Q: What surface does this minibinder cover on SadH, a putative bacterial oxidoreductase?

Target sequence: MSNSDRHDYTGKVAVITGAASGIGRSLALQLAERGAALALSDIDEMHLKETAELCRTTYGATVTAAVLDVADRSAFQDYADGVRSESGHVDMVFNNAGVALGVDVVDMTWEDFDWLMGINFGGVVNGSKAFLPHLIASGDGHLVNTSSVFGLIGIPSQSAYNAAKFGVRGFTEALRQEMKISRYPVTVTCVHPGV

Starting binder: SSEELREAYQELLQEMHDETKEEMLDVIENKTDDPEVHEEILEKFEEFQDVSEEAAQKGVPTQKMIDQFVDLLLVYLAITS

Backbone model:
Amino acid sequence: MSNSDRHDYTGKVAVITGAASGIGRSLALQLAERGAALALSDIDEMHLKETAELCRTTYGATVTAAVLDVADRSAFQDYADGVRSESGHVDMVFNNAGVALGVDVVDMTWEDFDWLMGINFGGVVNGSKAFLPHLIASGDGHLVNTSSVFGLIGIPSQSAYNAAKFGVRGFTEALRQEMKISRYPVTVTCVHPGV
Amino acid sequence: SSEELREAYQELLQEMHDETKEEMLDVIENKTDDPEVHEEILEKFEEFQDVSEEAAQKGVPTQKMIDQFVDLLLVYLAITS
């Protein structure tokens, strides 16, 4: 693989959740620079639109933007099918959306716990299930699930965040083995920002 | 204390960087013998490691750390596809 091939995503369609900020925004901009077409989503409509416009004006990228709550299973499935229909194929999916919660367990509410788990863990499962058939159909799919360094070690006041990110790691590894054993054409990667 | 917590985090971060580096290099070696590919991914990992350690000393993620992590990830994904 030549150096230019390692930096060329022309012809690829990349789906990124959590694209309004942080890693998701950086993914969007750097994939646009490399020639990818983008399907971006976030709950933050204003900053999502800013990311999309930067990709278009800076790199001339083809970009769609959709408001999506990754915890909403039916909305995520409809979103995935819509992306496949409009783009014709889906080559990469970055399940990156996430939220933070810093609180000791003795003070944590069930509402905050369920909220974080639904997004940071549930959102990864929802996106993986929704997009996997389309990634398989591409013949060379990539599924990238964002965990954290906190998916590897426990940190005080981060119990819900740790639980979700440990869960992402476990879920993603099992899925990676399924794709390898059954010889589906999907590469599955769990990433730990901070390492 | 917060100083003790920060120091413990930095030590754990270094251990995780070392383990991640080994896992990444094992995957790359199974995909290609090209020494230019091996050198590029190693240089990008080391650059990311440097900015990650700087961000850890500041106690917050930096834009430079985020961008270097993403750059490393995109090169890794291209090699392993």

A: Its three helices cover a largely hydrophobic patch of target helices, strands and loops, edged with charged residues. All structures and outcomes here are computed predictions about the interface, not measurements.

Q: The first candidate makes the binder changes V37->K and Q68->K. What happens?

A: V37, in helix 2, rests against target R6, while Q68, in helix 3, has no lasting contact. The pair is predicted to be beneficial and enters the parent sequence. Neither lysine engages the target, so the contacts leave the gain unexplained.

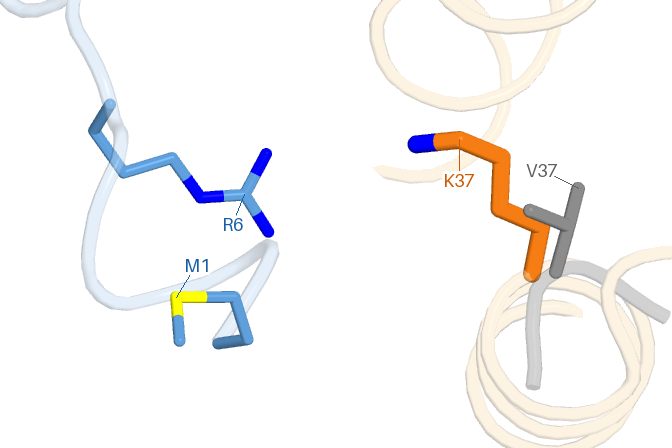
V37->K near target M1 and R6, with the old side chain gray, the new one orange and target residues blue. Each close-up shows one of several predicted models, with close polar atoms joined by dashes; the text follows the consensus of the predictions, so the two can differ.

Q: What about L5->E, in helix 1?

A: L5 lies against target P156. This change is predicted to be beneficial and is kept. The glutamate makes no steady contact, but the binder shifts: its L13 reaches target G194, its H17 hydrogen-bonds to the target P193 backbone, and its E19 forms a salt bridge with target R169. That reseating of helix 1 probably explains the gain.

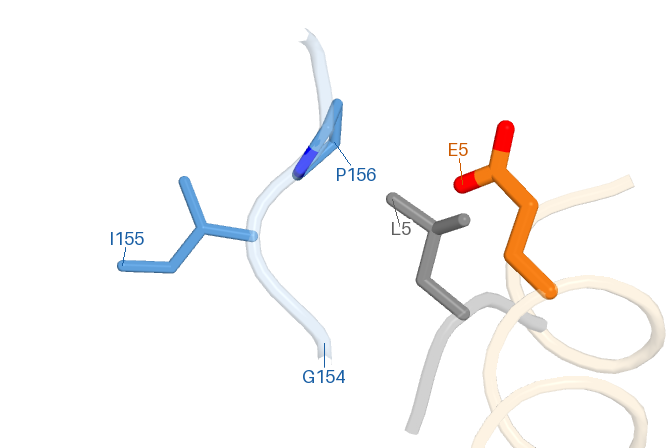
L5->E beside target G154, I155 and P156.

Q: And D50->A with A78->S?

A: D50, in helix 2, is free of the target. A78, late in helix 3, touches target H7 and hydrogen-bonds through its backbone to target Y9. The prediction is deleterious. S78 only grazes target Y9, and the binder moves, losing the new L13 and H17 contacts. Either change could be responsible.

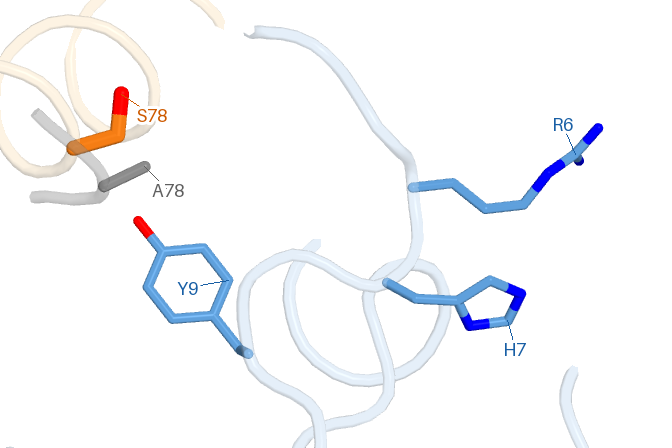
A78->S with target R6, H7 and Y9.

Q: How does P61->F fare?

A: This loop proline sits against target F150 and V195. Replacing it is predicted to be deleterious. Phenylalanine keeps only F150, and the binder's L13 and H17 contacts again disappear. Proline's rigidity may help position the helices.

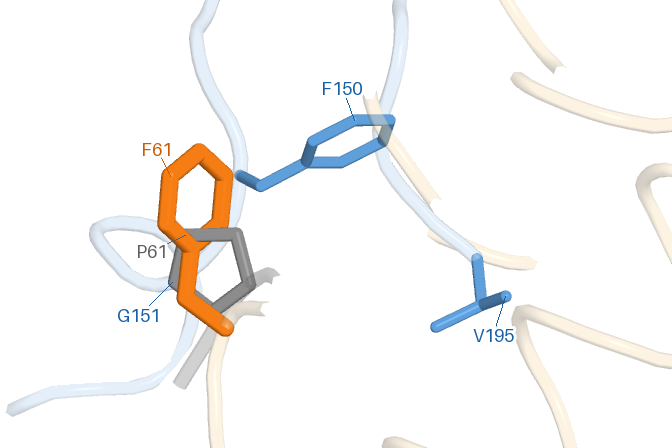
P61->F among target F150, G151 and V195.

Q: A56, in helix 2, has no regular target partner. What does A56->H do?

A: It comes out deleterious in the prediction. Histidine finds no partner either, while helix 1 loses contacts with target H192, P193 and G194. The effect seems indirect, perhaps from added bulk.

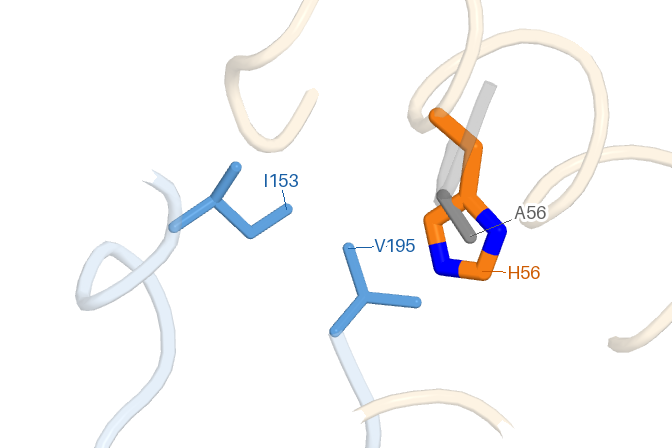
A56->H near target I153 and V195.

Q: What follows from Y9->K with K37->R?

A: Binder Y9, in helix 1, touches target I153 and V195 and hydrogen-bonds to the latter's backbone. K37 has no partner. Together the changes are predicted to be deleterious. K9 loses the tyrosine's contacts, and R37 brings positive charge close to target R6. Both lost packing and repulsion are plausible causes.

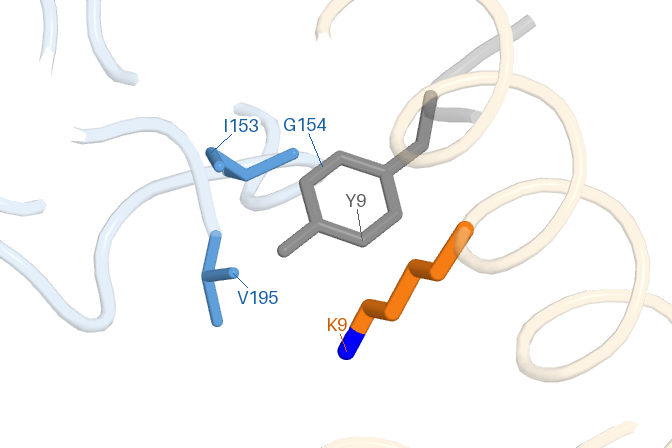
Y9->K beside target I153, G154 and V195.

Q: E19 and D71 form salt bridges with target R169 and R34, respectively. What about E19->D with D71->A?

A: The predicted effect is neutral, and the parent sequence stays. The shorter D19 still reaches R169, while A71 merely brushes target Q30. The R34 bridge therefore appears dispensable, at least in this pairing.

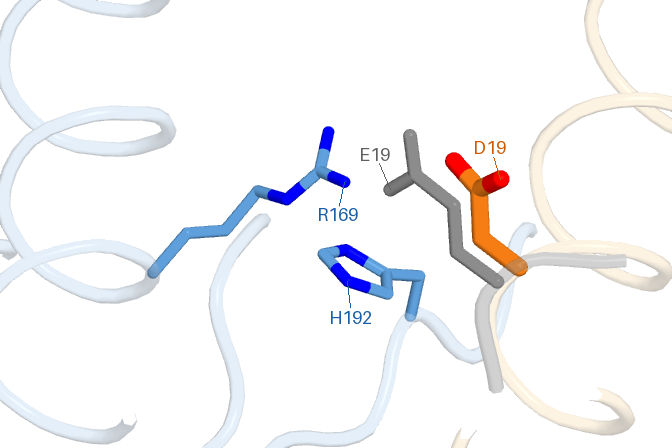
E19->D with target R169 and H192.

Q: What of R6->L with V70->A?

A: Binder R6, in helix 1, has no stable contact; V70, in helix 3, meets target S26, L27 and Q30. This candidate is predicted to be beneficial and becomes the parent sequence. L6 stays clear of the target. A70 retains S26 and L27, binder L73 and L74 now reach L27 too, and binder H17 settles against target P193. The smaller side chain may let helix 3 sit closer, though neither change is tested alone.

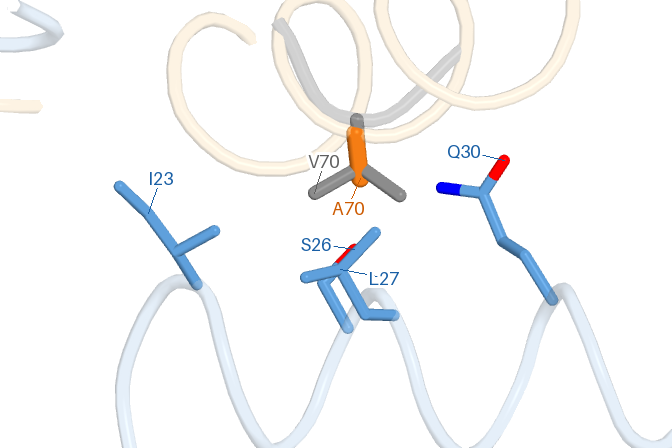
V70->A against target I23, S26, L27 and Q30.

Q: How about L74->A with A78->S?

A: L74 nestles among target L27, Q30, L31 and R34, with a backbone bond to target Y9, and A78 sits by target H7 and Y9. A deleterious effect is predicted. A74 keeps only R34 and the backbone bond. S78 gains a hydrogen bond to H7, which probably cannot repay the lost hydrophobic packing.

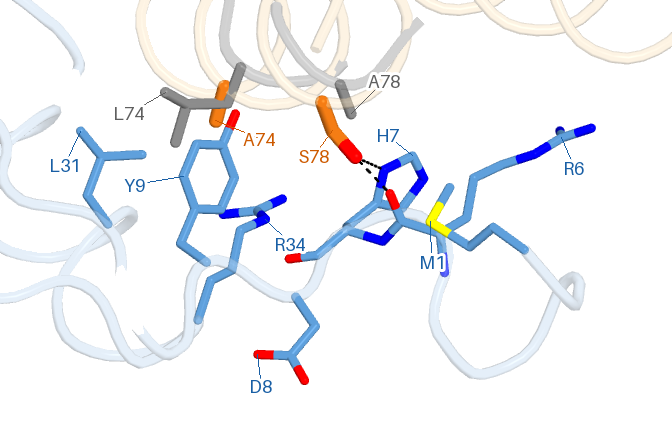
L74->A and A78->S with target M1, R6, H7, D8, Y9, L31 and R34.

Q: And A78->S alongside T80->I?

A: A78 has those same neighbors, and T80 skims target H142 and T187. This pair is predicted to be deleterious. S78 turns to target R6, I80 makes only glancing contact, and binder T20 loses target V191 and H192. Serine at 78 keeps appearing in weaker predictions, but always with another change.

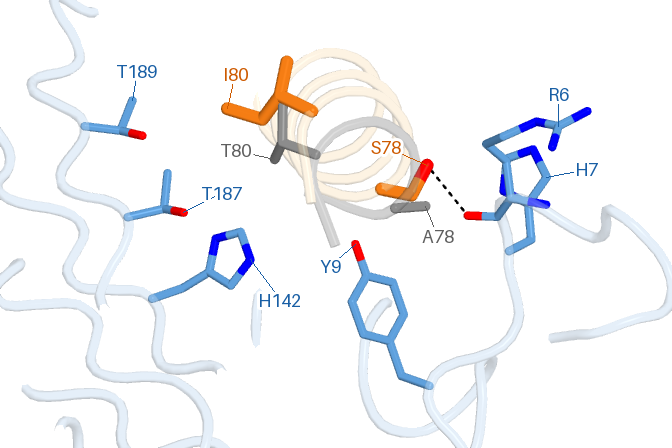
A78->S and T80->I with target R6, H7, Y9, H142, T187 and T189.

Q: What if P61->M accompanies A78->Y?

A: P61 now touches target G151, with A78 still by target H7 and Y9. The combination is predicted to be deleterious. M61 reaches target I23 and G194, and Y78 adds target D8, but the binder shifts and its H17 leaves target P193. The larger side chains may displace it.

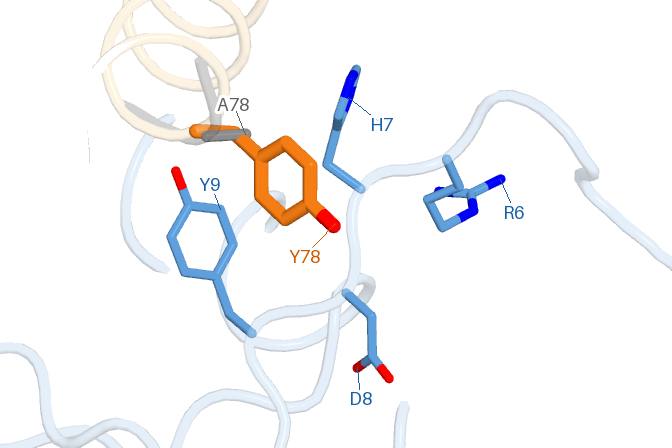
A78->Y beside target R6, H7, D8 and Y9.

Q: What do M16->I and L73->D do?

A: M16, in helix 1, spans target K165, H192, G194 and V195. L73, in helix 3, fits against target L27, F94 and V144. The predicted result is strongly deleterious. I16 retains only G194, and D73 trades its packing for a hydrogen bond to target T146. Burying a charge there is probably costly, as may be losing methionine's reach.

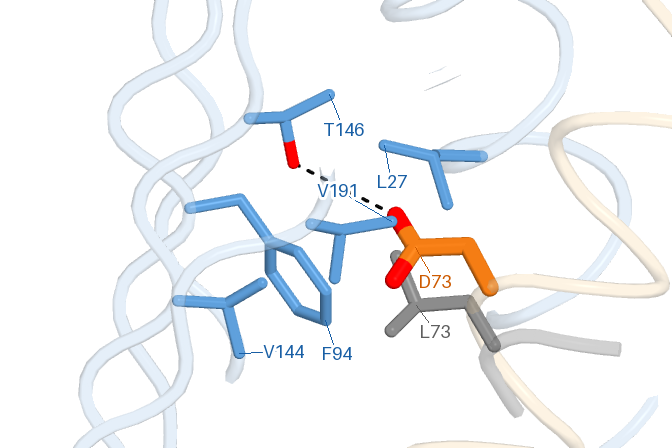
L73->D among target L27, F94, V144, T146 and V191.

Q: And L13->K with L74->Y?

A: L13 covers target G194 and V195, and L74 occupies the patch around target L27 and L31. These changes are predicted to be deleterious. K13 hardly reaches the target. Y74 hydrogen-bonds to target R34 but loses L27 and L31, suggesting that leucine fits this hydrophobic spot better.

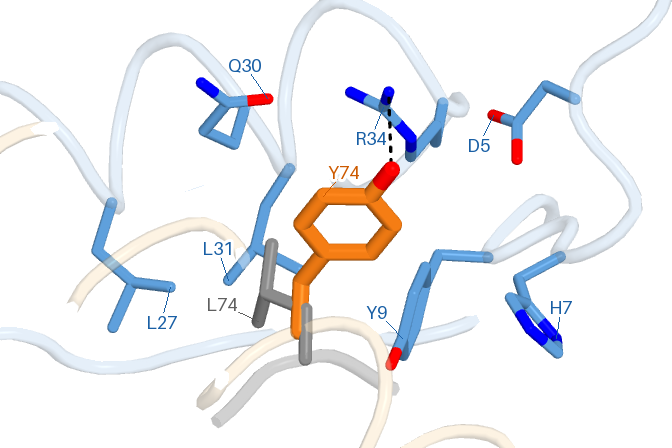
L74->Y with target D5, H7, Y9, L27, Q30, L31 and R34.

Q: How do G59->A and S81->D compare with the parent sequence?

A: G59, in a loop, lightly touches target L152, and the terminal S81 hydrogen-bonds to target H142. The pair is predicted to be severely deleterious. A59 has no partner, and D81 lies near the like-charged target D140. Repulsion, or strain in a loop deprived of glycine, could account for it.

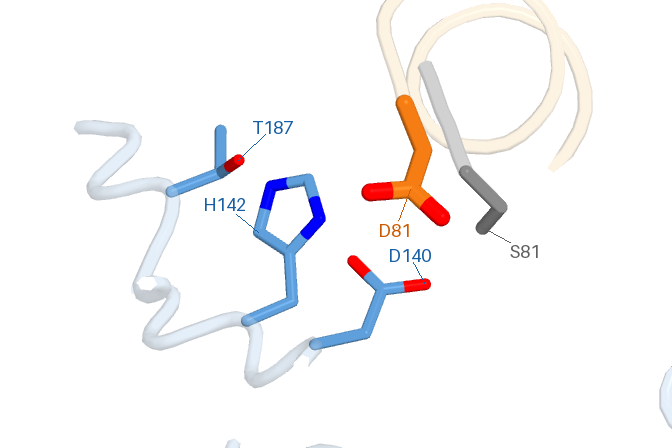
S81->D near target D140, H142 and T187.

Q: What about E19->L with D67->L?

A: E19 pairs with target R169 and touches target H192. D67, in helix 3, hydrogen-bonds to target S26 and, through its backbone, target Q30. The prediction is strongly deleterious, and the binder can no longer be placed reliably. New contacts are thus unknown, but leucine can replace neither acid's polar side-chain bonds.

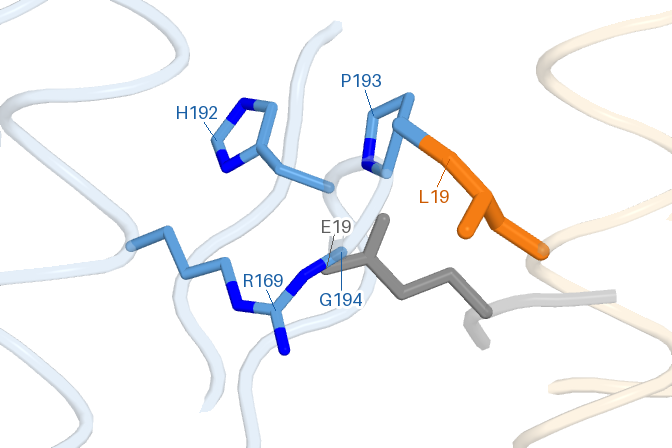
E19->L with target R169, H192, P193 and G194.

Q: And D71->F with L74->E?

A: D71 bridges to target R34, and L74 lies on target L27 and L31. This is predicted to be deleterious by a wide margin. F71 makes a backbone bond to target Q30, while E74 takes over the R34 bridge but abandons both leucines. Since losing D71 was tolerated earlier, the charge at 74 is the likelier cause, although phenylalanine may contribute.

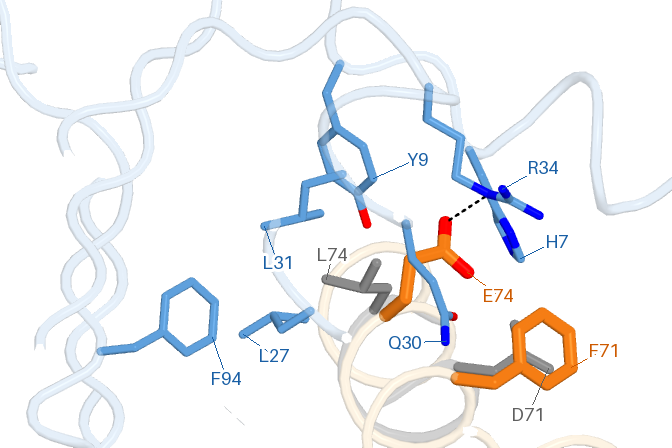
L74->E and D71->F with target H7, Y9, L27, Q30, L31, R34 and F94.

Q: Which design is best overall?

A: The one carrying L5->E, R6->L, V37->K, Q68->K and V70->A. It is predicted to be far better than the start, with a confidently modelled interface.

Final binder: SSEEELEAYQELLQEMHDETKEEMLDVIENKTDDPEKHEEILEKFEEFQDVSEEAAQKGVPTQKMIDKFADLLLVYLAITS

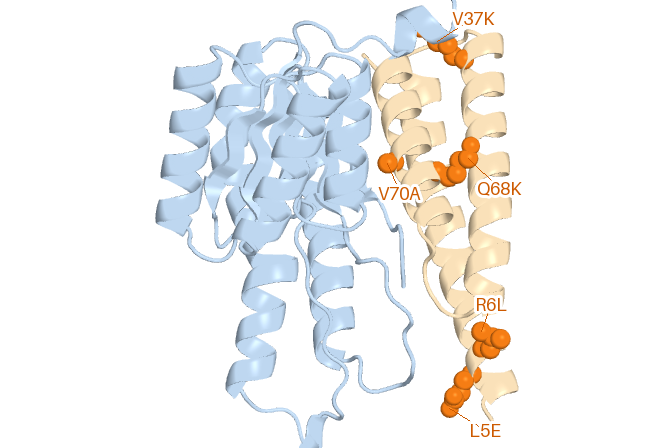
The final complex, with the target pale blue, the binder pale orange and the changed side chains as orange spheres.

Q: What does this target want from a binder?

A: The predictions favor hydrophobic residues along helix 3: leucines at 73 and 74 against target L27, L31, F94 and V144, supported by the unchanged I66, F69 and L77, with a small alanine at 70. In helix 1, they favor Y9, L13, M16 and H17 along target H192 to V195, and an acid at 19 facing target R169. Binder D67 and S81 supply hydrogen bonds at the edge.

They also favor glutamate over leucine at 5, proline at 61 and small residues at 56, 59 and 78. They disfavor charges on the hydrophobic patch, like charges near target R6 or D140, and changes that unseat helix 1. Most of these preferences come from paired changes, so individual contributions remain uncertain.